Engineer: The target is a DUF6221 family protein from Actinomycetes, and the binder is a nanobody of 115 residues. The two sequences come first.

Target sequence: MDELITFLRERLDEDERVASTAGDGGDCGTWTTTGETVDFDQYEISGFHPSTGAHVARHDPARTLREVEAKKRILDELEGFIAEAEDLPQDERNADKAEGFGILRLMALPYSDHPAYQEEWRP
Starting nanobody: EVQLVESGGGLVQTGDSLRLSCAASGSTSHIAVMAWFRQAPGKQRELVARVGSYGNTRYADFAKVRFTISRDTAKQTVYLQMSSLRPEDTAVYYCAVAKLAKLYWGQGTQVTVSS

In silico complex, binder last:
């Protein structure tokens, strides 16, 4: 389970790095779409199917950074929750640990195609 | 292994302030949460405050107004600023950290508040 937490931290750090470098040196890119065109802040590209352009614009670096921050805060809370379970009676201790690790496994699902992902983590 | 050393406890009077410090050493990478707990004689240990790696804080109800937790990530040190101290704040104060979902404890520092 230490490996699962380490894996999640590494994936979130990587997502943050990619998103923060996608724009111009730390300004998070906000992307928009009109028709077949996506505006990537510094340039625009046309020829998208409109549904593809919409998907691309919806998942811009600014959104990724907000998602990563929220997920890192959730991870802090889960690690604290699991760690503090040691002060509980044995029955409650095991149940709270299982719930916490279950949520960590769900958080790892988006990364299940990563080479370091371990199949025993799958919920 | 994480090792924790508390300091700053002592004997003070009602209305005084104290600042507790706790430095983490050893394997200190990826400490998710740093926290303060306290245990008064004959009572169960209780959370005072905690702070996550992004500065997100949580306080027990009795601490929300009078106590402030802060964290220096570069020094891996957590602080508890206690103000307007009362005799009921008398307790052993314990530093704790959560790393890889395990809790590590300091030895505790005594805070005694006299009338």
């Amino acid at each position: 389970m230490d490996e699962l937490i380490t894996f999640l931290r590494e994936r979130l750090d990587e997502d943050e790095r990619v998103a923060s470098t996608a724009g111009d040196g730390g300004d998070c890119g906000t992307w928009t779409t009109t028709g077949e065109t996506v505006d990537f802040d510094q340039y625009e590209i046309s020829g998208f199917h409109p549904s593809t352009g919409a998907h691309v614009a919806r998942h811009d670096p600014a959104r990724t950074l907000r998602e990563v921050e929220a997920k890192k805060r959730i991870l802090d809370e889960l690690e604290g929750f699991i760690a503090e379970a040691e002060d509980l009676p044995q029955d409650e201790r095991n149940a709270d640990k299982a719930e916490g690790f279950g949520i960590l496994r769900l958080m790892a699902l988006p990364y299940s195609d990563h080479p370091a992902y371990q199949e025993e983590w799958r919920p | 292994e994480v090792q924790l050393v508390e300091s700053g406890g002592g004997l003070v009077q009602t209305g005084d302030s104290l600042r507790l410090s706790c430095a983490a050493s050893g394997s200190t990478s990826h400490i998710a949460v740093m926290a303060w707990f306290r245990q008064a004689p004959g009572k169960q240990r209780e959370l005072v405050a905690r702070v996550g790696s992004y500065g997100n804080t949580r306080y027990a109800d009795f601490a929300k107004v009078r106590f402030t937790i802060s964290r220096d990530t570069a020094k891996q040190t957590v602080y508890l600023q206690m103000s307007s101290l009362r005799p009921e704040d008398t307790a052993v104060y314990y530093c704790a950290v959560a790393k890889l979902a395990k809790l590590y404890w300091g030895q505790g520092t005594q805070v005694t508040v006299s009338s």

Which part of the target does the nanobody face?

Analyst: It faces a helical surface. One stretch runs from the target's Asp2 to Glu16, the other from its Glu69 to Ala83. Acidic side chains dominate, with target Arg9, Lys72 and Arg73 among them and small greasy spots at target Ile5, Ile82 and Ala83. All three CDRs of the nanobody take part. Binder numbers simply count along the chain shown. Both the complexes and the binding outcomes discussed here are computed predictions, not measurements.

Engineer: The starting nanobody is the baseline, then. The first design is K102I, in CDR3. Lys102 only grazes the target's Asp2 and Ala83. What does swapping its charge for a greasy branched chain do?

Analyst: Predicted binding is unchanged, so the baseline stays. Ile102 still makes only slight contact with target Ala83, while the binder's Phe37 now rests against target Glu84. The side chain probably matters little because it has so little contact in either form.

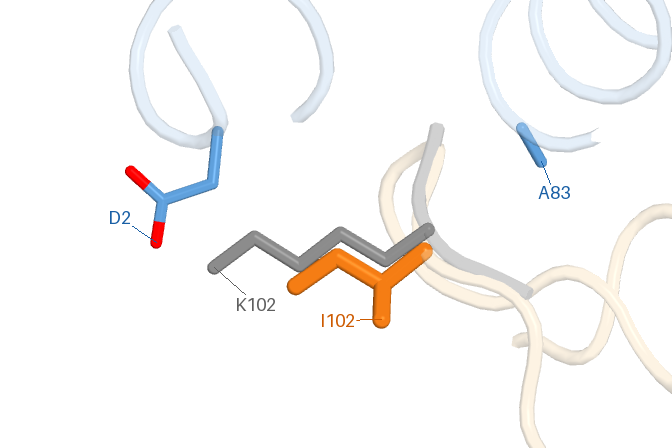
K102I in close-up, with the old side chain in gray, the new one in orange, and target residues Asp2 and Ala83 in blue. Here and below, any dashes link polar atoms that lie close in one sampled model; the description keeps to bonds found in a majority of the models.

Engineer: One position earlier in CDR3 is Ala101. Its backbone hydrogen-bonds to target Glu79, and its small side chain sits against target Ile82. The design is A101L. Does a larger greasy group help there?

Analyst: Computed binding goes down, and the baseline is kept. The model gives no reliable placement for Leu101, so there are no new contacts to read. One plausible inference is that the extra bulk doesn't fit where alanine does.

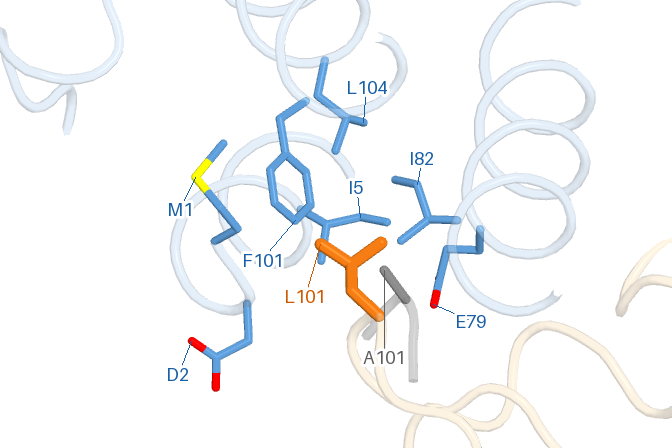
A101L in close-up, with target residues including Glu79 and Ile82.

Engineer: Now CDR2. Asn56 hydrogen-bonds to target Glu77, and the design is N56Y. How does an aromatic ring compare with that polar side chain?

Analyst: No change is predicted in affinity, and the baseline stands. Tyr56 lies against target Arg73 and Glu77 in place of the hydrogen bond. Contact over the larger ring may make up for the lost polar interaction.

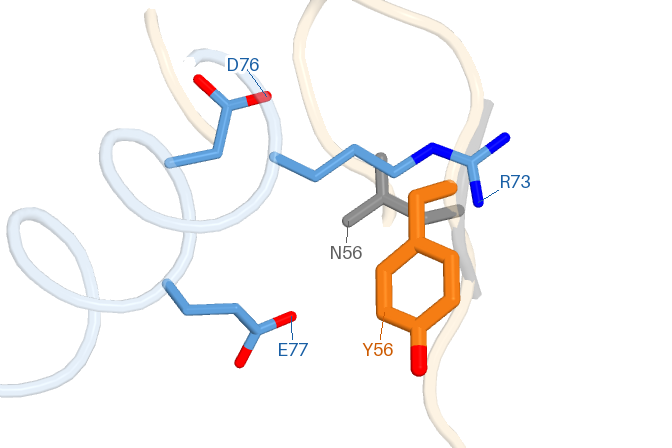
N56Y in close-up, with target residues Arg73, Asp76 and Glu77.

Engineer: In CDR1, Ala32 sits against target Glu79. The design is A32G, which removes the only side-chain carbon. How much can that matter?

Analyst: A great deal, by these predictions: the change is expected to reduce affinity sharply, so Ala32 remains in the baseline. The interface is no longer modelled with confidence, which leaves the cause uncertain. Glycine does make a chain more flexible as well as removing contact, and either could contribute.

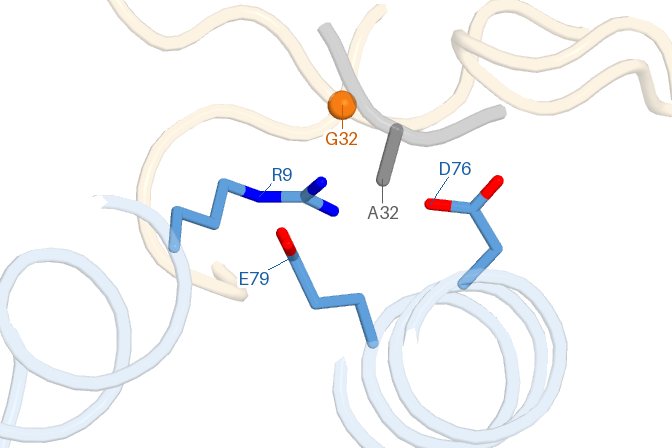
A32G in close-up, with target residues Arg9, Asp76 and Glu79.

Engineer: Back in CDR2, Tyr54 rests on target Glu69 and Lys72. Y54F keeps the ring and drops the hydroxyl. What happens?

Analyst: Predicted binding holds level, and the baseline is not replaced. Phe54 covers target Glu69 and Lys72 as before and also reaches target Arg73. The ring seems to supply most of what tyrosine offers here, since its contacts survive without the hydroxyl.

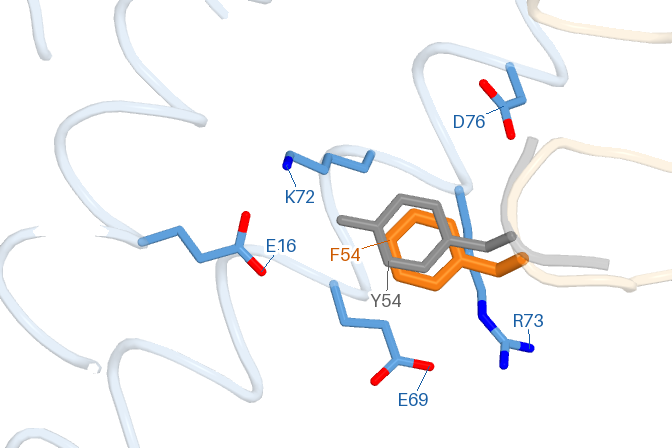
Y54F in close-up, with target residues including Glu69, Lys72 and Arg73.

Engineer: Val33, in CDR1, is next to Ala32 and touches target Asp76. The design is V33Y, a much larger side chain that can also hydrogen-bond. Is there room for it?

Analyst: There appears to be, but computed affinity stays about where it was, and so does the baseline. Tyr33 leaves target Asp76, rests on target Gly80 and hydrogen-bonds to target Glu84. Nearby, binder Phe37 meets target Leu88, binder Leu103 meets target Asp87, and binder Trp105 hydrogen-bonds to that same aspartate. The contacts don't explain why these additions bring no predicted gain.

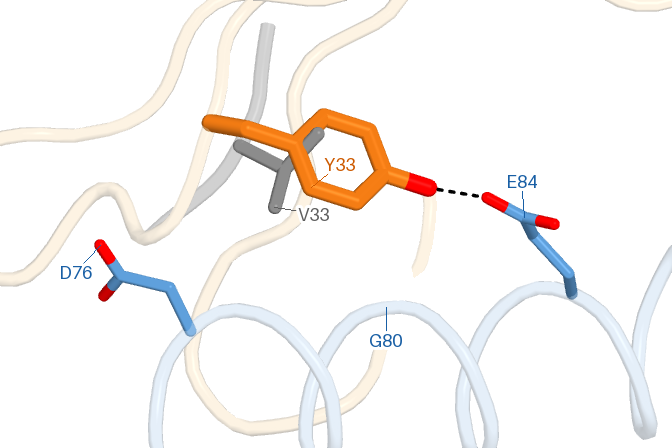
V33Y in close-up, with target residues Asp76, Gly80 and Glu84.

Engineer: Ser53, in CDR2, holds target Asp76 twice, with a hydrogen bond from its backbone and another from its side chain. The design is S53R. Would a positive charge do better beside that aspartate?

Analyst: It does neither better nor worse: predicted binding is unchanged, and the baseline stays put. Arg53 forms a salt bridge with target Asp76 and keeps the backbone hydrogen bond, but it also comes close to target Arg9, which carries the same charge. That repulsion may offset the salt bridge. Binder Tyr54 also loses its contact with target Glu69, while binder Val33, Arg50 and Trp105 pick up contacts with target Gly80, Glu84 and Asp87 respectively.

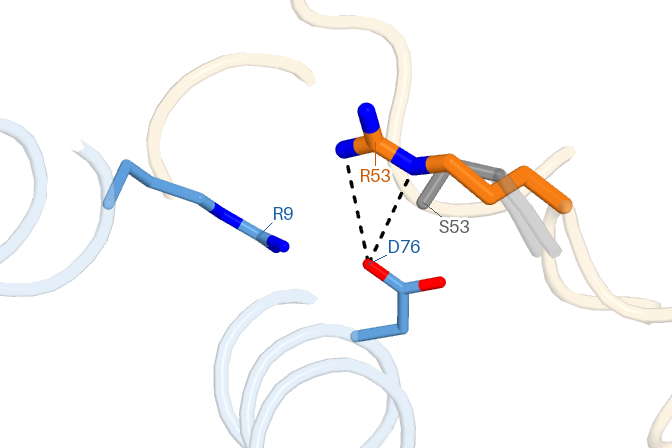
S53R in close-up, with target residues Arg9 and Asp76.

Engineer: In CDR3, Leu100 covers target Asp2 and Ile5, and its backbone hydrogen-bonds to target Glu79. The design is L100H. Does a more polar ring suit that spot?

Analyst: It's tolerated, with no predicted shift in affinity and no new baseline. His100 still touches target Asp2 and keeps the backbone hydrogen bond, but no longer covers target Ile5. Binder Ser53 loses its backbone hydrogen bond to target Asp76, and binder Tyr54 its contact with target Glu69. The preserved backbone bond may help the position accept either side chain.

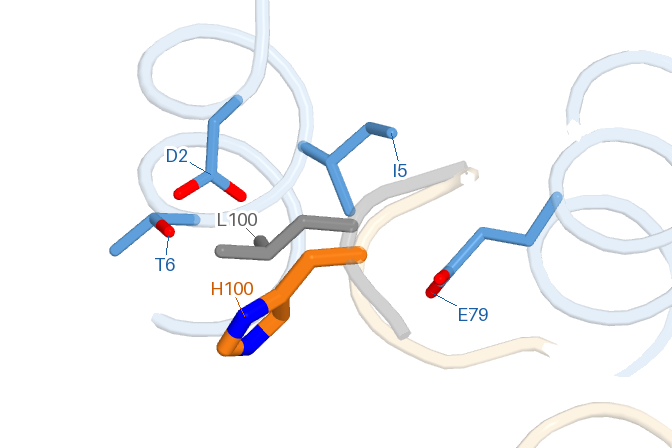
L100H in close-up, with target residues including Asp2, Ile5 and Glu79.

Engineer: Lys102 again, the CDR3 residue that only grazes target Asp2 and Ala83. This time the design is K102Y. Does a ring find more to hold?

Analyst: Not in the model. Computed binding stays level, and the baseline keeps its lysine. Tyr102 makes only slight contact with target Ala83, much as isoleucine does. The position looks peripheral, which would fit its indifference to both changes.

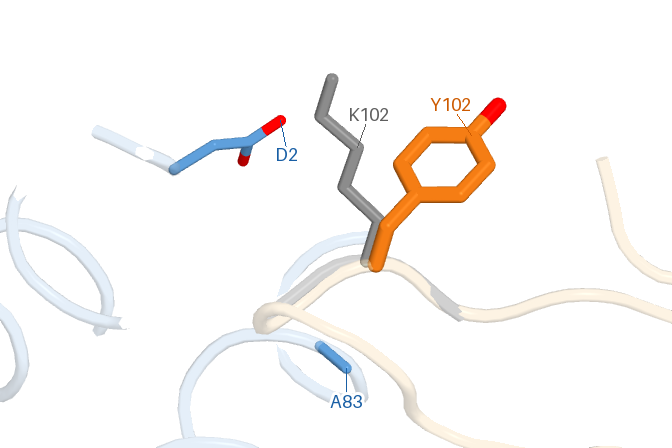
K102Y in close-up, with target residues Asp2 and Ala83.

Engineer: Ala32 of CDR1, against target Glu79, also comes up again. The design is A32L, going larger instead of smaller. What is the effect?

Analyst: The change is expected to reduce affinity by a wide margin, and the baseline keeps alanine. Again there is no trustworthy placement to inspect. Leucine is much bulkier than alanine, so crowding is a reasonable guess, though the model can't confirm it.

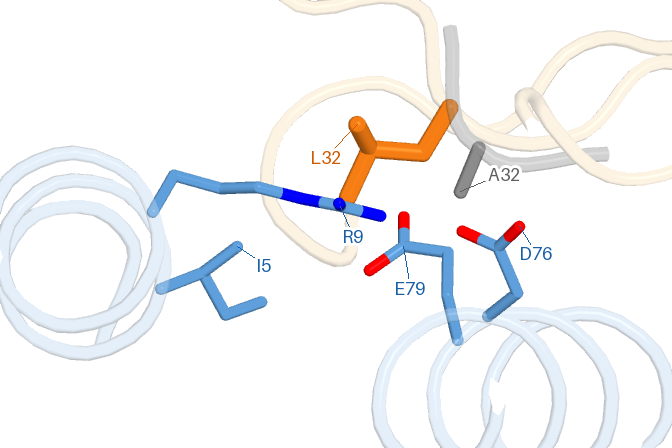
A32L in close-up, with target residues including Asp76 and Glu79.

Engineer: Also in CDR1, His30 has no lasting contact with the target. The design is H30Y. What does tyrosine do from there?

Analyst: Predicted binding is improved, and H30Y becomes the new baseline. Tyr30 lies on target Arg9 and hydrogen-bonds to target Asp13. The likely reason is that a side chain previously idle now adds both ring contact and a polar interaction.

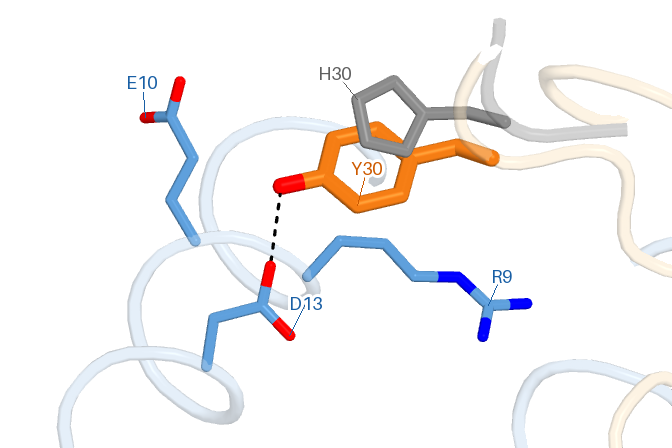
H30Y in close-up, with target residues Arg9, Glu10 and Asp13.

Engineer: So later designs carry Tyr30. In CDR2, Gly52 has only a glancing contact with target Asp76. The design is G52N, which gives it a polar side chain. Does that add anything?

Analyst: It adds contact, yet computed binding goes down, and the H30Y baseline stays. Asn52 sits against target Asp76, but binder Val33 loses its own contact with that residue and binder Asn56 loses one with target Arg73. The new side chain may be disturbing neighbors that already fit.

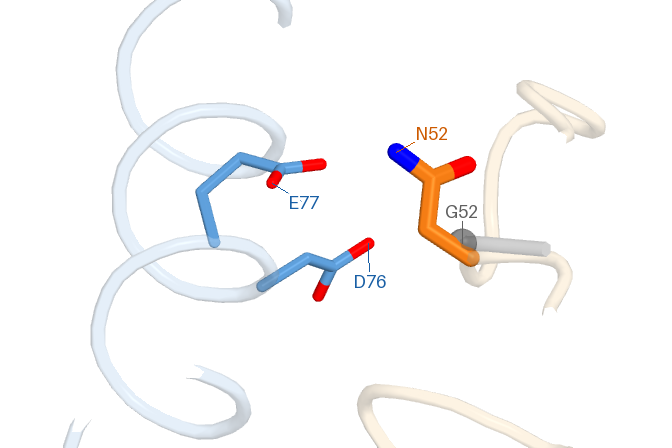
G52N in close-up, with target residues Asp76 and Glu77.

Engineer: With Tyr30 in place, Ala32 touches target Asp76 as well as Glu79. The design is A32I, a branched side chain. How does it fare?

Analyst: Badly, in the predictions: affinity is expected to fall by a large amount, so alanine stays in the baseline. Ile32 has no dependable modelled position. Glycine, leucine and isoleucine all do far worse here, which suggests that this spot is narrowly matched to alanine's size.

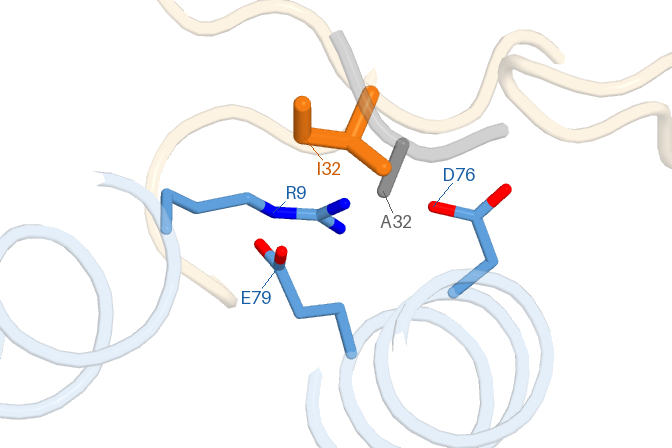
A32I in close-up, with target residues Arg9, Asp76 and Glu79.

Engineer: Arg50, in CDR2, forms a salt bridge with target Glu77. R50S gives up the charge and most of the length. What does that cost?

Analyst: Nothing that the predictions can see. Binding is computed as about equal, and the baseline keeps arginine. Ser50 has no lasting contact with the target. Binder Arg58 also pairs with target Glu77 in the starting model, so the lost salt bridge may be partly redundant.

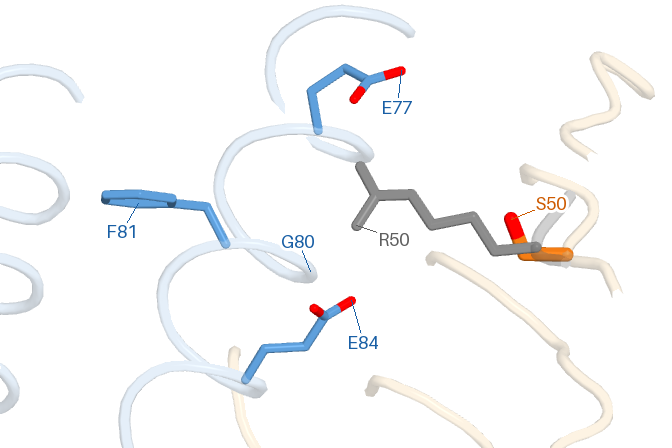
R50S in close-up, with target residues including Glu77 and Glu84.

Engineer: Ala98, in CDR3, lightly touches target Glu79, Gly80 and Ala83. The design is A98V, a modest increase in size. Does it fit?

Analyst: It seems to. The change is expected to enhance affinity, and the baseline now carries H30Y plus A98V. Val98 sits firmly against target Glu79 and Gly80, and binder Ala101 gains contact with target Glu79. Binder Leu103 gives up its contacts with target Ala83 and Glu84. A slightly larger greasy side chain probably fills space that alanine leaves open.

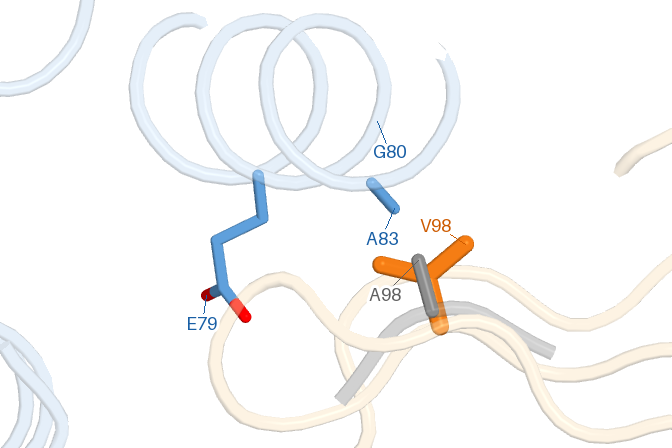
A98V in close-up, with target residues Glu79, Gly80 and Ala83.

Engineer: Tyr54 of CDR2 now hydrogen-bonds to target Glu16 and rests on target Glu69, Lys72 and Arg73. The design is Y54R. Is a positive charge worth the loss of the ring, with two basic residues so close?

Analyst: By the predictions it is: computed binding goes up, and Y54R joins the baseline. Arg54 forms salt bridges with target Glu16 and Glu69 and still lies along target Lys72 and Arg73, despite the like charge of that lysine. Binder Tyr30 also gains contact with target Asp13. Pairing with two acids probably outweighs the repulsion.

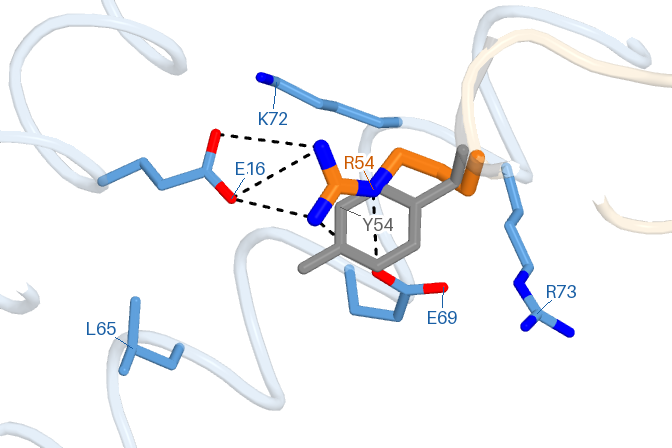
Y54R in close-up, with target residues including Glu16, Glu69, Lys72 and Arg73.

Engineer: That leaves Tyr30 in CDR1 touching target Arg9, Glu10 and Asp13, with a hydrogen bond to the aspartate. The design is Y30F. Does the hydroxyl matter?

Analyst: Predicted binding is unchanged without it, and the baseline keeps tyrosine. Phe30 rests on target Thr6, Arg9 and Glu10, with the hydrogen bond to target Asp13 gone. The ring may therefore account for much of this position's value.

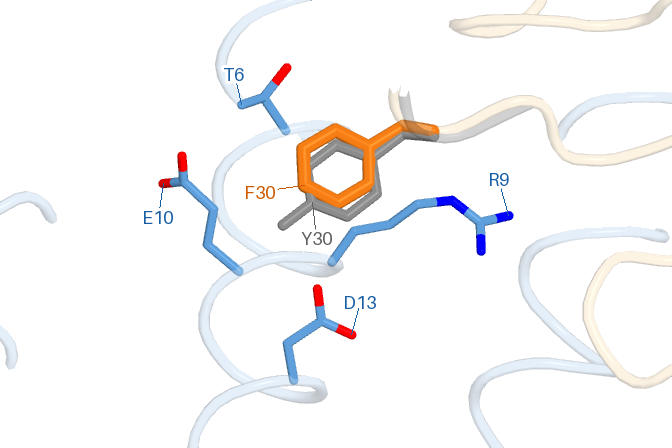
Y30F in close-up, with target residues Thr6, Arg9, Glu10 and Asp13.

Engineer: Which design is the overall best?

Analyst: The one that carries H30Y, A98V and Y54R. Its predicted binding is far better than the starting nanobody's, and its interface is modelled with confidence.

Best design: EVQLVESGGGLVQTGDSLRLSCAASGSTSYIAVMAWFRQAPGKQRELVARVGSRGNTRYADFAKVRFTISRDTAKQTVYLQMSSLRPEDTAVYYCAVVKLAKLYWGQGTQVTVSS

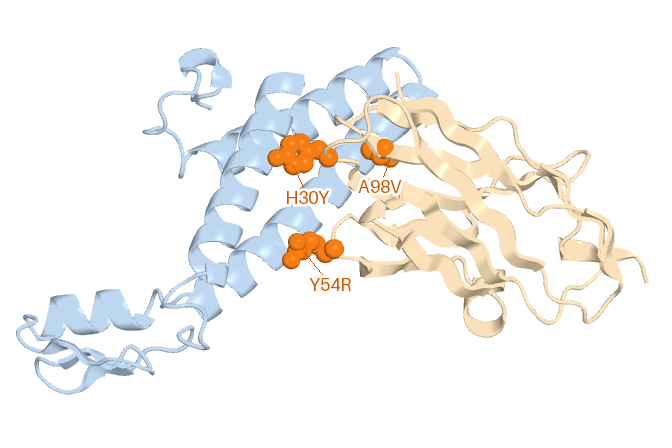
The whole final complex, with the target in pale blue, the binder in pale orange, and the side chains that differ from the start as orange spheres.

Engineer: What does this target want from a binder?

Analyst: The predictions favor a few well-matched positions across the two helical stretches. At binder position 30, they favor an aromatic ring over target Arg9 and Glu10; tyrosine and phenylalanine score alike, so the hydroxyl looks optional. At 54, they favor arginine, long and positive, between target Glu16 and Glu69. Phenylalanine merely matches tyrosine there, although that comparison predates the other two improvements.

In the middle, size counts. Position 32 needs alanine, since smaller and larger side chains alike are predicted to do much worse. Position 101 also favors alanine over leucine, with its backbone holding target Glu79. Position 98 has room for valine.

Engineer: And where is there freedom, or danger?

Analyst: Positions 33, 50, 53, 56, 100 and 102 each accept the changes tried with no predicted gain or loss, so a new contact there is no promise of tighter binding. Arg58, which pairs with target Glu77, is untested. The things to avoid are bulk at 32 or 101, glycine at 32, and asparagine in place of Gly52. The broader lesson is to put positive charge where it reaches target acids, put rings where a side chain sits idle, and leave snug small residues alone.